# Shaping a nanobody against a DUF1818 family protein

This site posed a mixed chemical problem: the exposed edge of a β-strand, with backbone groups available for hydrogen bonding, lay beside a helix, and hydrophobic side chains were interspersed with glutamates and histidines. The target was a DUF1818 family protein from unclassified Synechococcaceae, possibly a single domain of it.

Target sequence: MSPESQAQSAALKQGSGWRVGYRPARIFPALVGSDRWGAELTDSEWQAFVQGLNSLEQGMREAETHLMQGESITLEHTTDELTLTATGDPSCYQLFLQLHTGRRVEGGWDPESVLPLMQAVKALIRAG

Starting nanobody: QVQLVESGGGSVQAGGSLRLSCAASGTISIINIMGWFRQAPGKEREGVAALLTRGPLRYYADSVKGRFTVSLDNAKNTVYLQMNSLKPEDTALYYCAASESKGIMDLIPEKIDYWGQGTQVTVSA

Backbone model:
Amino acid sequence: MSPESQAQSAALKQGSGWRVGYRPARIFPALVGSDRWGAELTDSEWQAFVQGLNSLEQGMREAETHLMQGESITLEHTTDELTLTATGDPSCYQLFLQLHTGRRVEGGWDPESVLPLMQAVKALIRAG
Amino acid sequence: QVQLVESGGGSVQAGGSLRLSCAASGTISIINIMGWFRQAPGKEREGVAALLTRGPLRYYADSVKGRFTVSLDNAKNTVYLQMNSLKPEDTALYYCAASESKGIMDLIPEKIDYWGQGTQVTVSA
């Protein structure tokens, strides 16, 4: 794999049902979405999105020791800029994004996309 | 040290709405989680919805997702449960609950520090 391909992969990451990218020094440095939709985010919206993912992931890990077999829950991370909602059980949950800013974007990720999406976001944060 | 007083229960037909309120008084600054449990006849008490008193995180049981909304009015130290699209399965005694714990995962009865007396919600077909 060429260095240029790896650089593009580091700036934009994608898989089945998800994509995410971040490149500093733009009005909309971030892109989040799935195969079927995408939203460009300001830096403030991106930071809120990252915080929301972390909050939901931690909440699901904490809930795992208390849930019965087959039990599903909803965790919601809500700020003035966005709401992120995780629905399902800790090992298999979907995400839904609602931006409250002027563009008012809404979109979701199927459960199989959530773990790879979160891993990709973590990789983008560590590289930056 | 903390008292919780529920109100807003009652009888309603399926598809209807109710709003439960839980006013907290006393040493409320130590409370980090507030929320609602319910207990139907013949069933164990279960968590319904909860929130962190400081922070953005909310919890909802799957059975109420999209129909119930938990919220907090900090000025009144009151947590609300807005219940929409009610079903007969929602019939239960609803308890306000509060915890000094900081983790949303501590929504089990053993980790709840303060309970209200409960308010009955009855949903007829």
């Amino acid at each position: 794999m060429s260095p240029e391909s790896q650089a593009q992969s580091a700036a934009l990451k994608q898989g089945s049902g998800w994509r995410v990218g971040y490149r500093p020094a733009r009005i909309f440095p971030a892109l989040v979405g799935s195969d079927r939709w995408g939203a460009e985010l300001t830096d403030s919206e991106w930071q809120a999105f990252v915080q929301g993912l972390n909050s939901l992931e931690q909440g699901m890990r904490e809930a795992e020791t208390h849930l019965m077999q087959g039990e599903s829950i909803t965790l919601e991370h809500t700020t003035d800029e966005l709401t992120l909602t995780a629905t399902g059980d800790p090992s298999c949950y979907q995400l839904f994004l609602q931006l409250h800013t002027g563009r008012r974007v809404e979109g979701g990720w199927d459960p199989e996309s959530v773990l790879p999406l979160m891993q990709a976001v973590k990789a983008l944060i560590r590289a930056g | 040290q903390v008292q919780l007083v529920e109100s807003g229960g009652g009888s309603v037909q399926a598809g209807g709405s109710l709003r439960l309120s839980c006013a907290a008084s006393g040493t409320i600054s130590i409370i980090n989680i507030m929320g609602w449990f319910r207990q139907a006849p013949g069933k164990e008490r279960e968590g319904v919805a909860a929130l962190l008193t400081r922070g953005p995180l909310r919890y909802y049981a799957d059975s109420v997702k999209g129909r119930f909304t938990v919220s907090l009015d900090n000025a009144k130290n009151t947590v609300y449960l807005q219940m929409n699209s009610l079903k007969p399965e929602d019939t239960a005694l609803y308890y306000c609950a509060a915890s000094e714990s900081k983790g949303i995962m501590d929504l089990i009865p053993e980790k709840i520090d303060y309970w209200g007396q409960g308010t009955q919600v009855t949903v007829s077909a």

All structures and outcomes here came from computer prediction, and none was measured experimentally. Numbering runs sequentially along each chain and follows no antibody scheme.

In the starting model, the binder's Pro56, Arg58 and Tyr60 formed backbone hydrogen bonds with the target's strand at Thr78, Glu76 and Thr74, respectively. Met105 and Ile108 of CDR3 lay against the target's helix. Each design was made from, and compared with, the best so far, called the template.

## 1. Position 58

Tryptophan in place of Arg58, in CDR2, was predicted to bind far more weakly. The arginine had shared a backbone hydrogen bond with the target's Glu76, whereas the variant could not be placed reliably. Tryptophan keeps the same backbone groups, so its bulk or the loss of positive charge was the likelier cause.

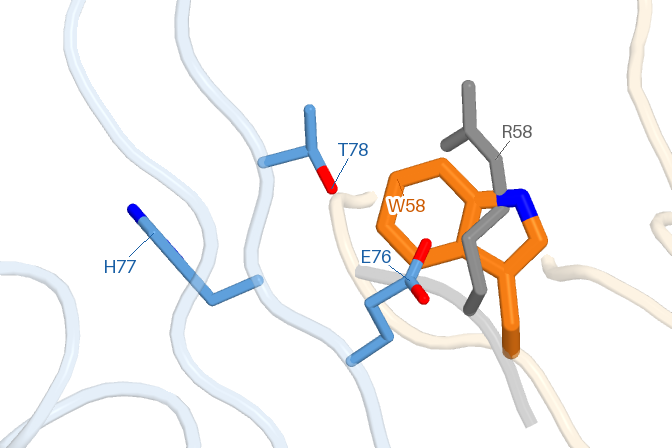
Tryptophan (orange) in place of Arg58 (gray), with the target's Glu76, His77 and Thr78 in blue. Here and below, any dashes link polar atoms that lie close in one sampled model; a bond that most other predictions lack is treated as absent in the text.

## 2. Position 57

With tyrosine in place of Leu57, the modelled interaction got much weaker. This CDR2 leucine had only grazed the target's Ser55, Leu56, Leu75 and Glu76, yet no dependable binding arrangement emerged without it. The space between helix and strand may have been too narrow for a ring.

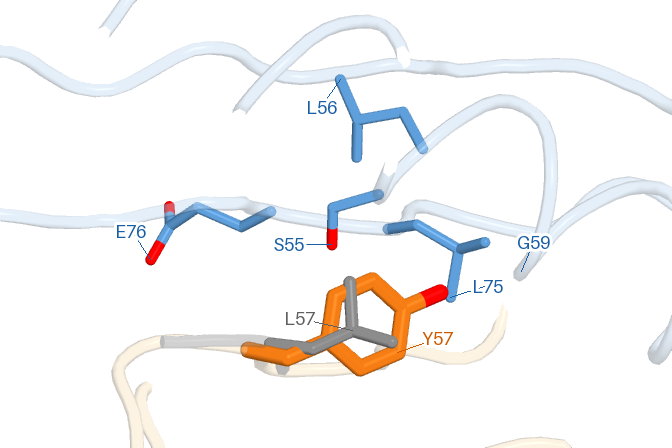
Tyrosine in place of Leu57, laid onto the earlier pose, with the target's Ser55, Leu56, Leu75 and Glu76.

## 3. Positions 57, 58 and 106

Combining tyrosine in place of Leu57, tryptophan in place of Arg58 and glutamate in place of Asp106 was far inferior by the score. The model again settled on no convincing complex. Either aromatic swap had done that alone, so little could be learned about position 106, whose aspartate had just brushed the target's His66.

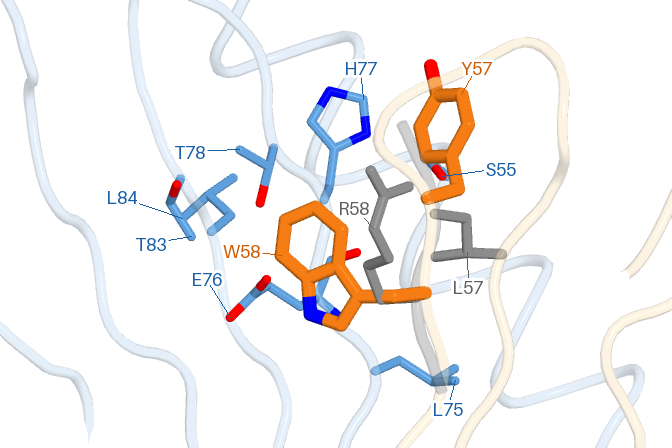
Tyrosine and tryptophan in place of Leu57 and Arg58, laid onto the earlier pose, with the target's Ser55 and Leu75 to Thr78.

## 4. Positions 56, 105 and 110

Histidine in place of Pro56, leucine in place of Met105 and aspartate in place of Glu110 were together predicted to be tolerated, with essentially no change. The histidine kept proline's contacts, reached the target's Thr79 and added a hydrogen bond to its Thr78 backbone. The leucine retained the target's Ala63 and His66 but lost Glu62, while position 110 made no lasting contact. Gains and losses may have cancelled, and the template stayed.

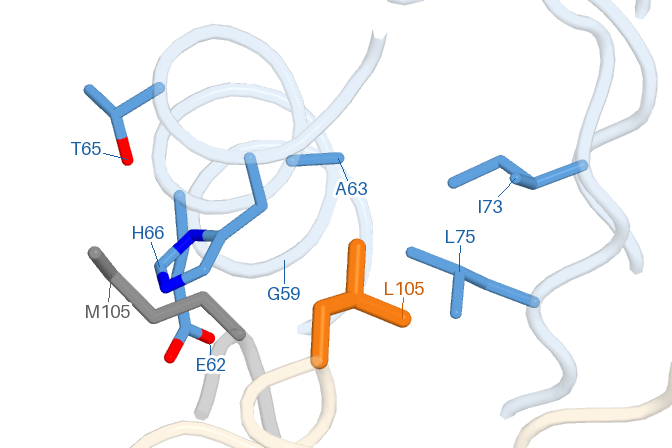
Leucine in place of Met105, with the target's Glu62, Ala63 and His66.

## 5. Position 59

Phenylalanine in place of Tyr59 was predicted to boost binding, and became part of the template. Both rings rested on the target's Ile73 and Leu75, although the binder's Met105 now lost its packing against the target's His66. Removing the hydroxyl plausibly avoided the cost of burying a polar group against hydrophobic side chains.

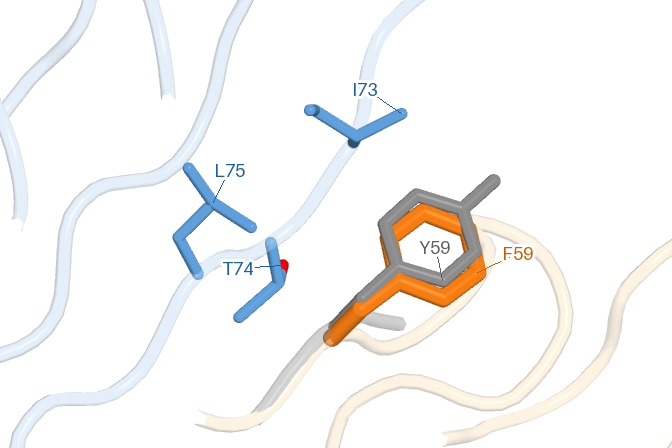
Phenylalanine in place of Tyr59, with the target's Ile73, Thr74 and Leu75.

## 6. Position 105

Phenylalanine in place of Met105 was predicted to be highly damaging. Methionine had nestled against the target's Glu62, Ala63 and Ile73; the ring gave up Glu62 and picked up His66 and Leu75. A flexible chain probably fitted between helix and strand better than a rigid ring, despite the ring's wider reach.

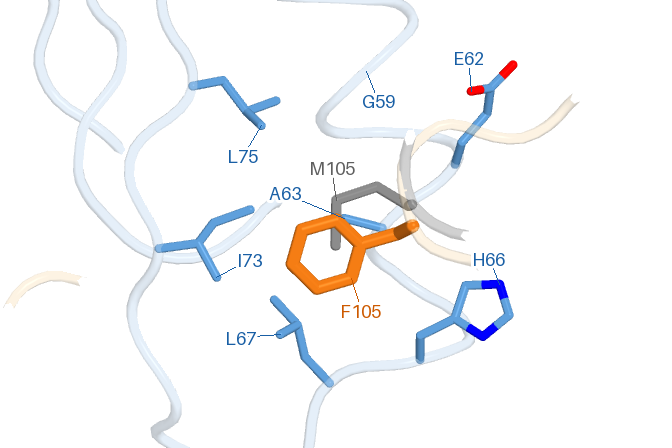
Phenylalanine in place of Met105, with the target's Glu62, Ala63, His66, Ile73 and Leu75.

## 7. Positions 58, 100 and 107

With lysine in place of Arg58, arginine in place of Glu100 and phenylalanine in place of Leu107, the modelled interaction got stronger. All three swaps were carried forward. Lysine preserved the backbone hydrogen bond and salt bridge that arginine made with the target's Glu76 in the template, and also packed against that residue. The binder's Leu57 gained contact with the target's His77. Positions 100 and 107 made no persistent contact, but could have acted indirectly, so no single swap could be credited.

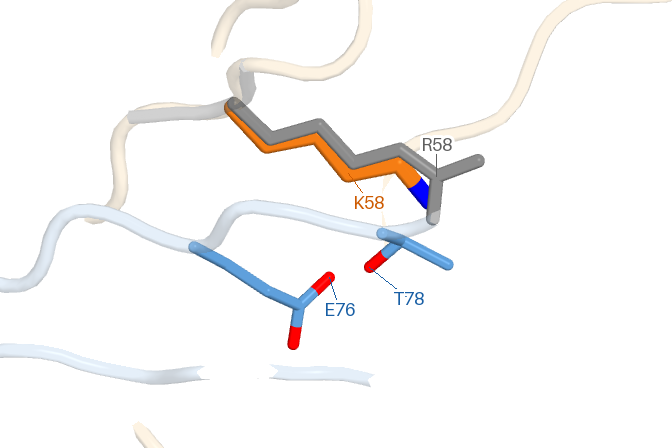
Lysine in place of Arg58, with the target's Glu76 and Thr78.

## 8. Position 57

Alanine in place of Leu57 was predicted to diminish binding sharply. Leucine had been sitting against the target's Ser55 and His77, and trimming it to a methyl group left the complex without a trustworthy model. Together with the tyrosine result, this suggested a space needing a medium-sized hydrophobic side chain.

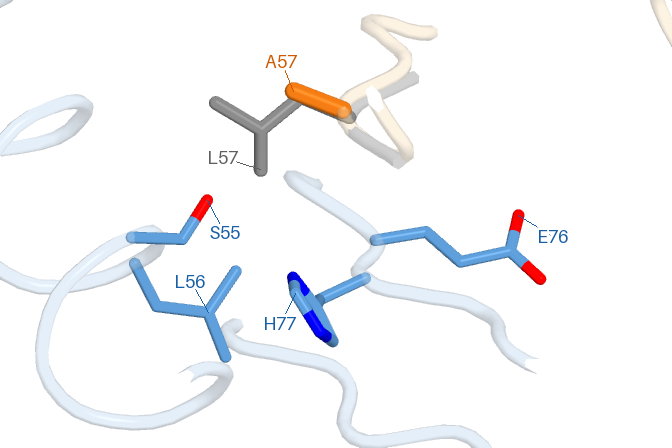
Alanine in place of Leu57, with the target's Ser55, Leu56, Glu76 and His77.

## 9. Positions 56, 59 and 106

Tyrosine in place of Pro56, isoleucine in place of Phe59 and leucine in place of Asp106 proved far inferior by the score. The tyrosine spread onto the target's Gln51 and Thr79, but the isoleucine lost its Ile73 contact. The leucine traded a hydrogen bond with the target's His66 for packing on Ala63 and His66, and the binder's Met105 lost its backbone hydrogen bond to that histidine. These losses may have outweighed the new contacts, though the swaps were not separated.

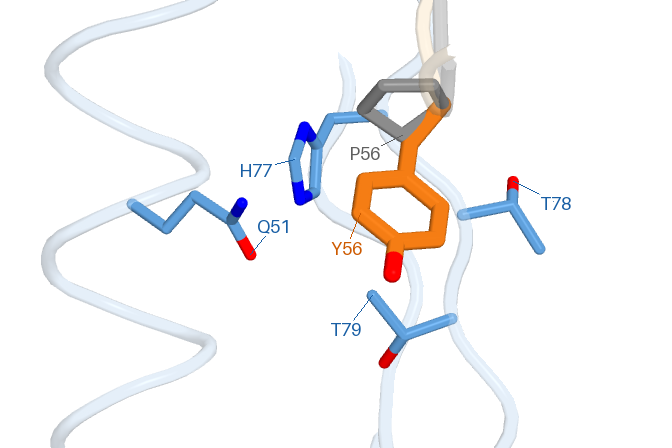
Tyrosine in place of Pro56, with the target's Gln51, His77, Thr78 and Thr79.

## 10. Position 103

The design with aspartate in place of Gly103 was predicted to bind much more weakly. This CDR3 glycine had hardly met the target's Glu62, whereas aspartate brought a negative charge close to it. Repulsion was the likely explanation, and the backbone hydrogen bond from the binder's Met105 to the target's His66 also disappeared.

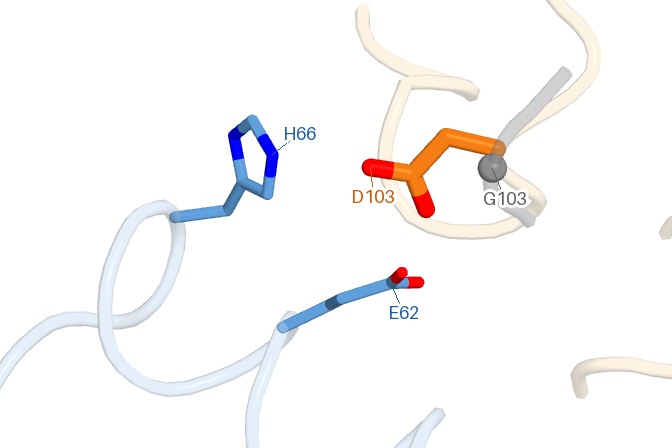
Aspartate in place of Gly103, with the target's Glu62 and His66.

## 11. Position 104

Valine in place of Ile104 left the modelled interaction about unchanged. Both side chains only skimmed the target's Glu62 and Leu75, so the missing carbon probably mattered little. Some contacts shifted elsewhere, including loss of the binder's Lys58 salt bridge, and the template kept isoleucine.

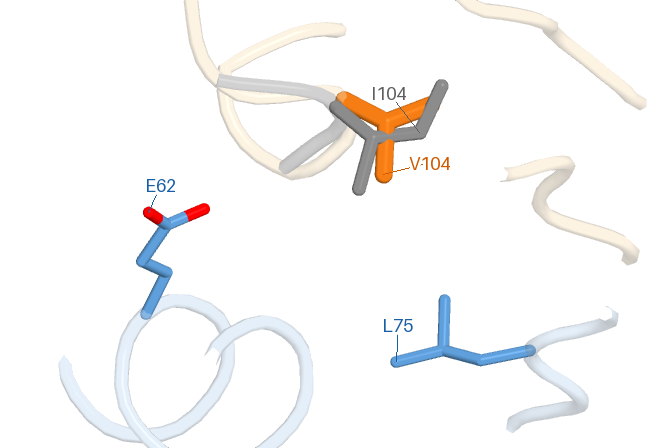
Valine in place of Ile104, with the target's Glu62 and Leu75.

## 12. Position 57

Tyrosine in place of Leu57, now on the updated template, was predicted to be severely damaging. Leucine's packing on the target's Ser55 and His77 gave way to an uncertain placement of the whole binder. The intervening swaps had apparently made no room for a ring.

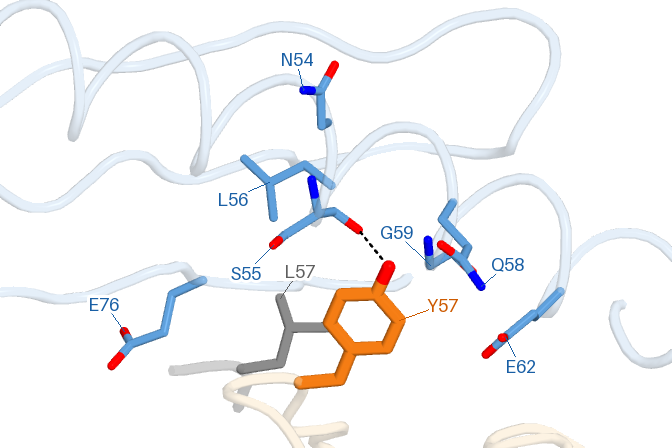
Tyrosine in place of Leu57, with the target's Ser55, Leu56, Gly59 and Glu76.

## 13. Position 105

Glutamate in place of Met105 made the modelled interaction far weaker, with no reliable complex. It put a carboxylate where methionine had touched the target's Ala63, Ile73 and Glu62. Burying a charge on hydrophobic surface, next to another acid, was probably too costly.

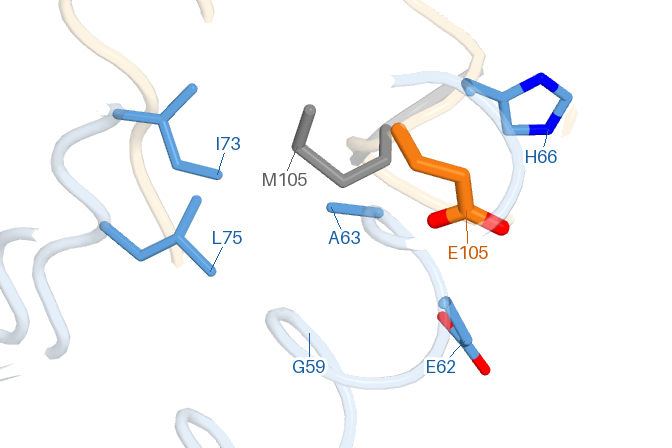
Glutamate in place of Met105, with the target's Glu62, Ala63, His66 and Ile73.

## 14. Positions 58, 59 and 110

Arginine in place of Lys58, tyrosine in place of Phe59 and glycine in place of Glu110 were together predicted to diminish binding. Arginine kept the backbone bond and salt bridge to the target's Glu76 but lost lysine's packing there. Tyrosine returned a hydroxyl to the ring lying on the target's Ile73 and Leu75, and position 110 still had no stable contact. The result agreed with design 5 without isolating a cause.

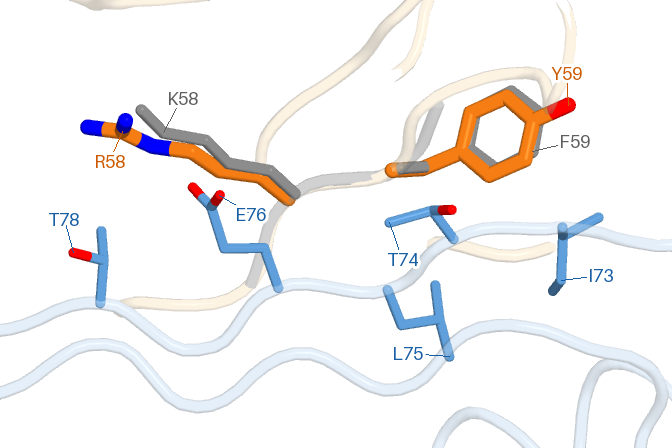
Arginine and tyrosine in place of Lys58 and Phe59, with the target's Ile73, Leu75 and Glu76.

## 15. Position 103

Lysine in place of Gly103 was predicted to be advantageous and joined the template. Unlike glycine, it packed against the target's Glu62, although the binder's Lys58 lost its salt bridge to the target's Glu76. No salt bridge appeared at position 103, but given the aspartate result, general charge complementarity probably helped alongside the packing.

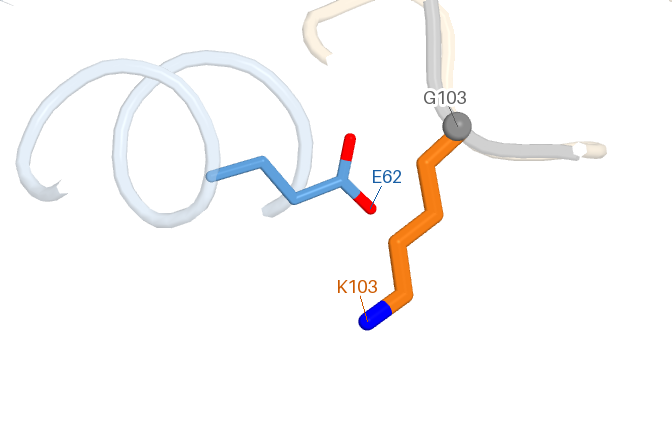
Lysine in place of Gly103, with the target's Glu62.

## 16. Position 105

Tryptophan in place of Met105 was predicted to bind far more weakly. It kept methionine's partners, reached the target's Gly59, His66 and Leu75, and hydrogen-bonded to the Gly59 backbone. However, the binder's Phe59 lost the target's Leu75, and Lys103 lost the target's Glu62. The large ring seemed to gain contacts by displacing its neighbours.

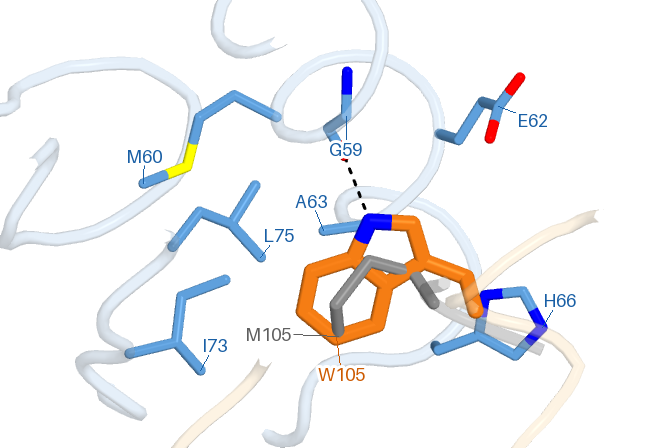
Tryptophan in place of Met105, with the target's Gly59, Glu62, Ala63, His66, Ile73 and Leu75.

## What this target wants from a binder

Design 15 was the best overall, far superior to the start by the score and with a confidently predicted interface. It carried Lys58, Phe59, Arg100, Lys103 and Phe107.

Final nanobody: QVQLVESGGGSVQAGGSLRLSCAASGTISIINIMGWFRQAPGKEREGVAALLTRGPLKFYADSVKGRFTVSLDNAKNTVYLQMNSLKPEDTALYYCAASRSKKIMDFIPEKIDYWGQGTQVTVSA

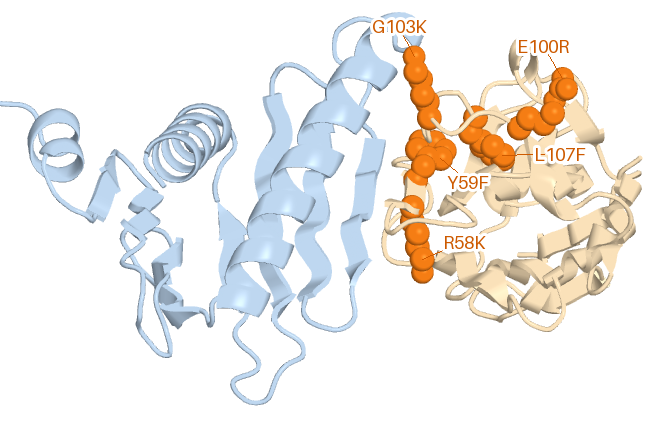
The final complex, with the target in pale blue, the binder in pale orange and side chains differing from the start as orange spheres.

The predictions favored backbone pairing between binder positions 56, 58 and 60 and the target's strand. The binder's framework residues Asp62 and Lys65 supported it at the target's Ser72, Thr74 and Thr87, while Asp106 and Ile108 met the target's His66, though none of these four was varied alone.

The preferred binder side chains were leucine at 57, phenylalanine at 59 against the target's Ile73 and Leu75, and a flexible hydrophobic chain at 105, where methionine was retained and leucine tolerated in combination. Positive residues suited position 103, near the target's Glu62, and probably position 58, beside its Glu76.

The predictions argued against tyrosine or alanine at 57, tryptophan at 58, aromatic rings at 105, and acids at 103 or 105. Throughout, fit and charge were better guides to predicted binding than extra contacts.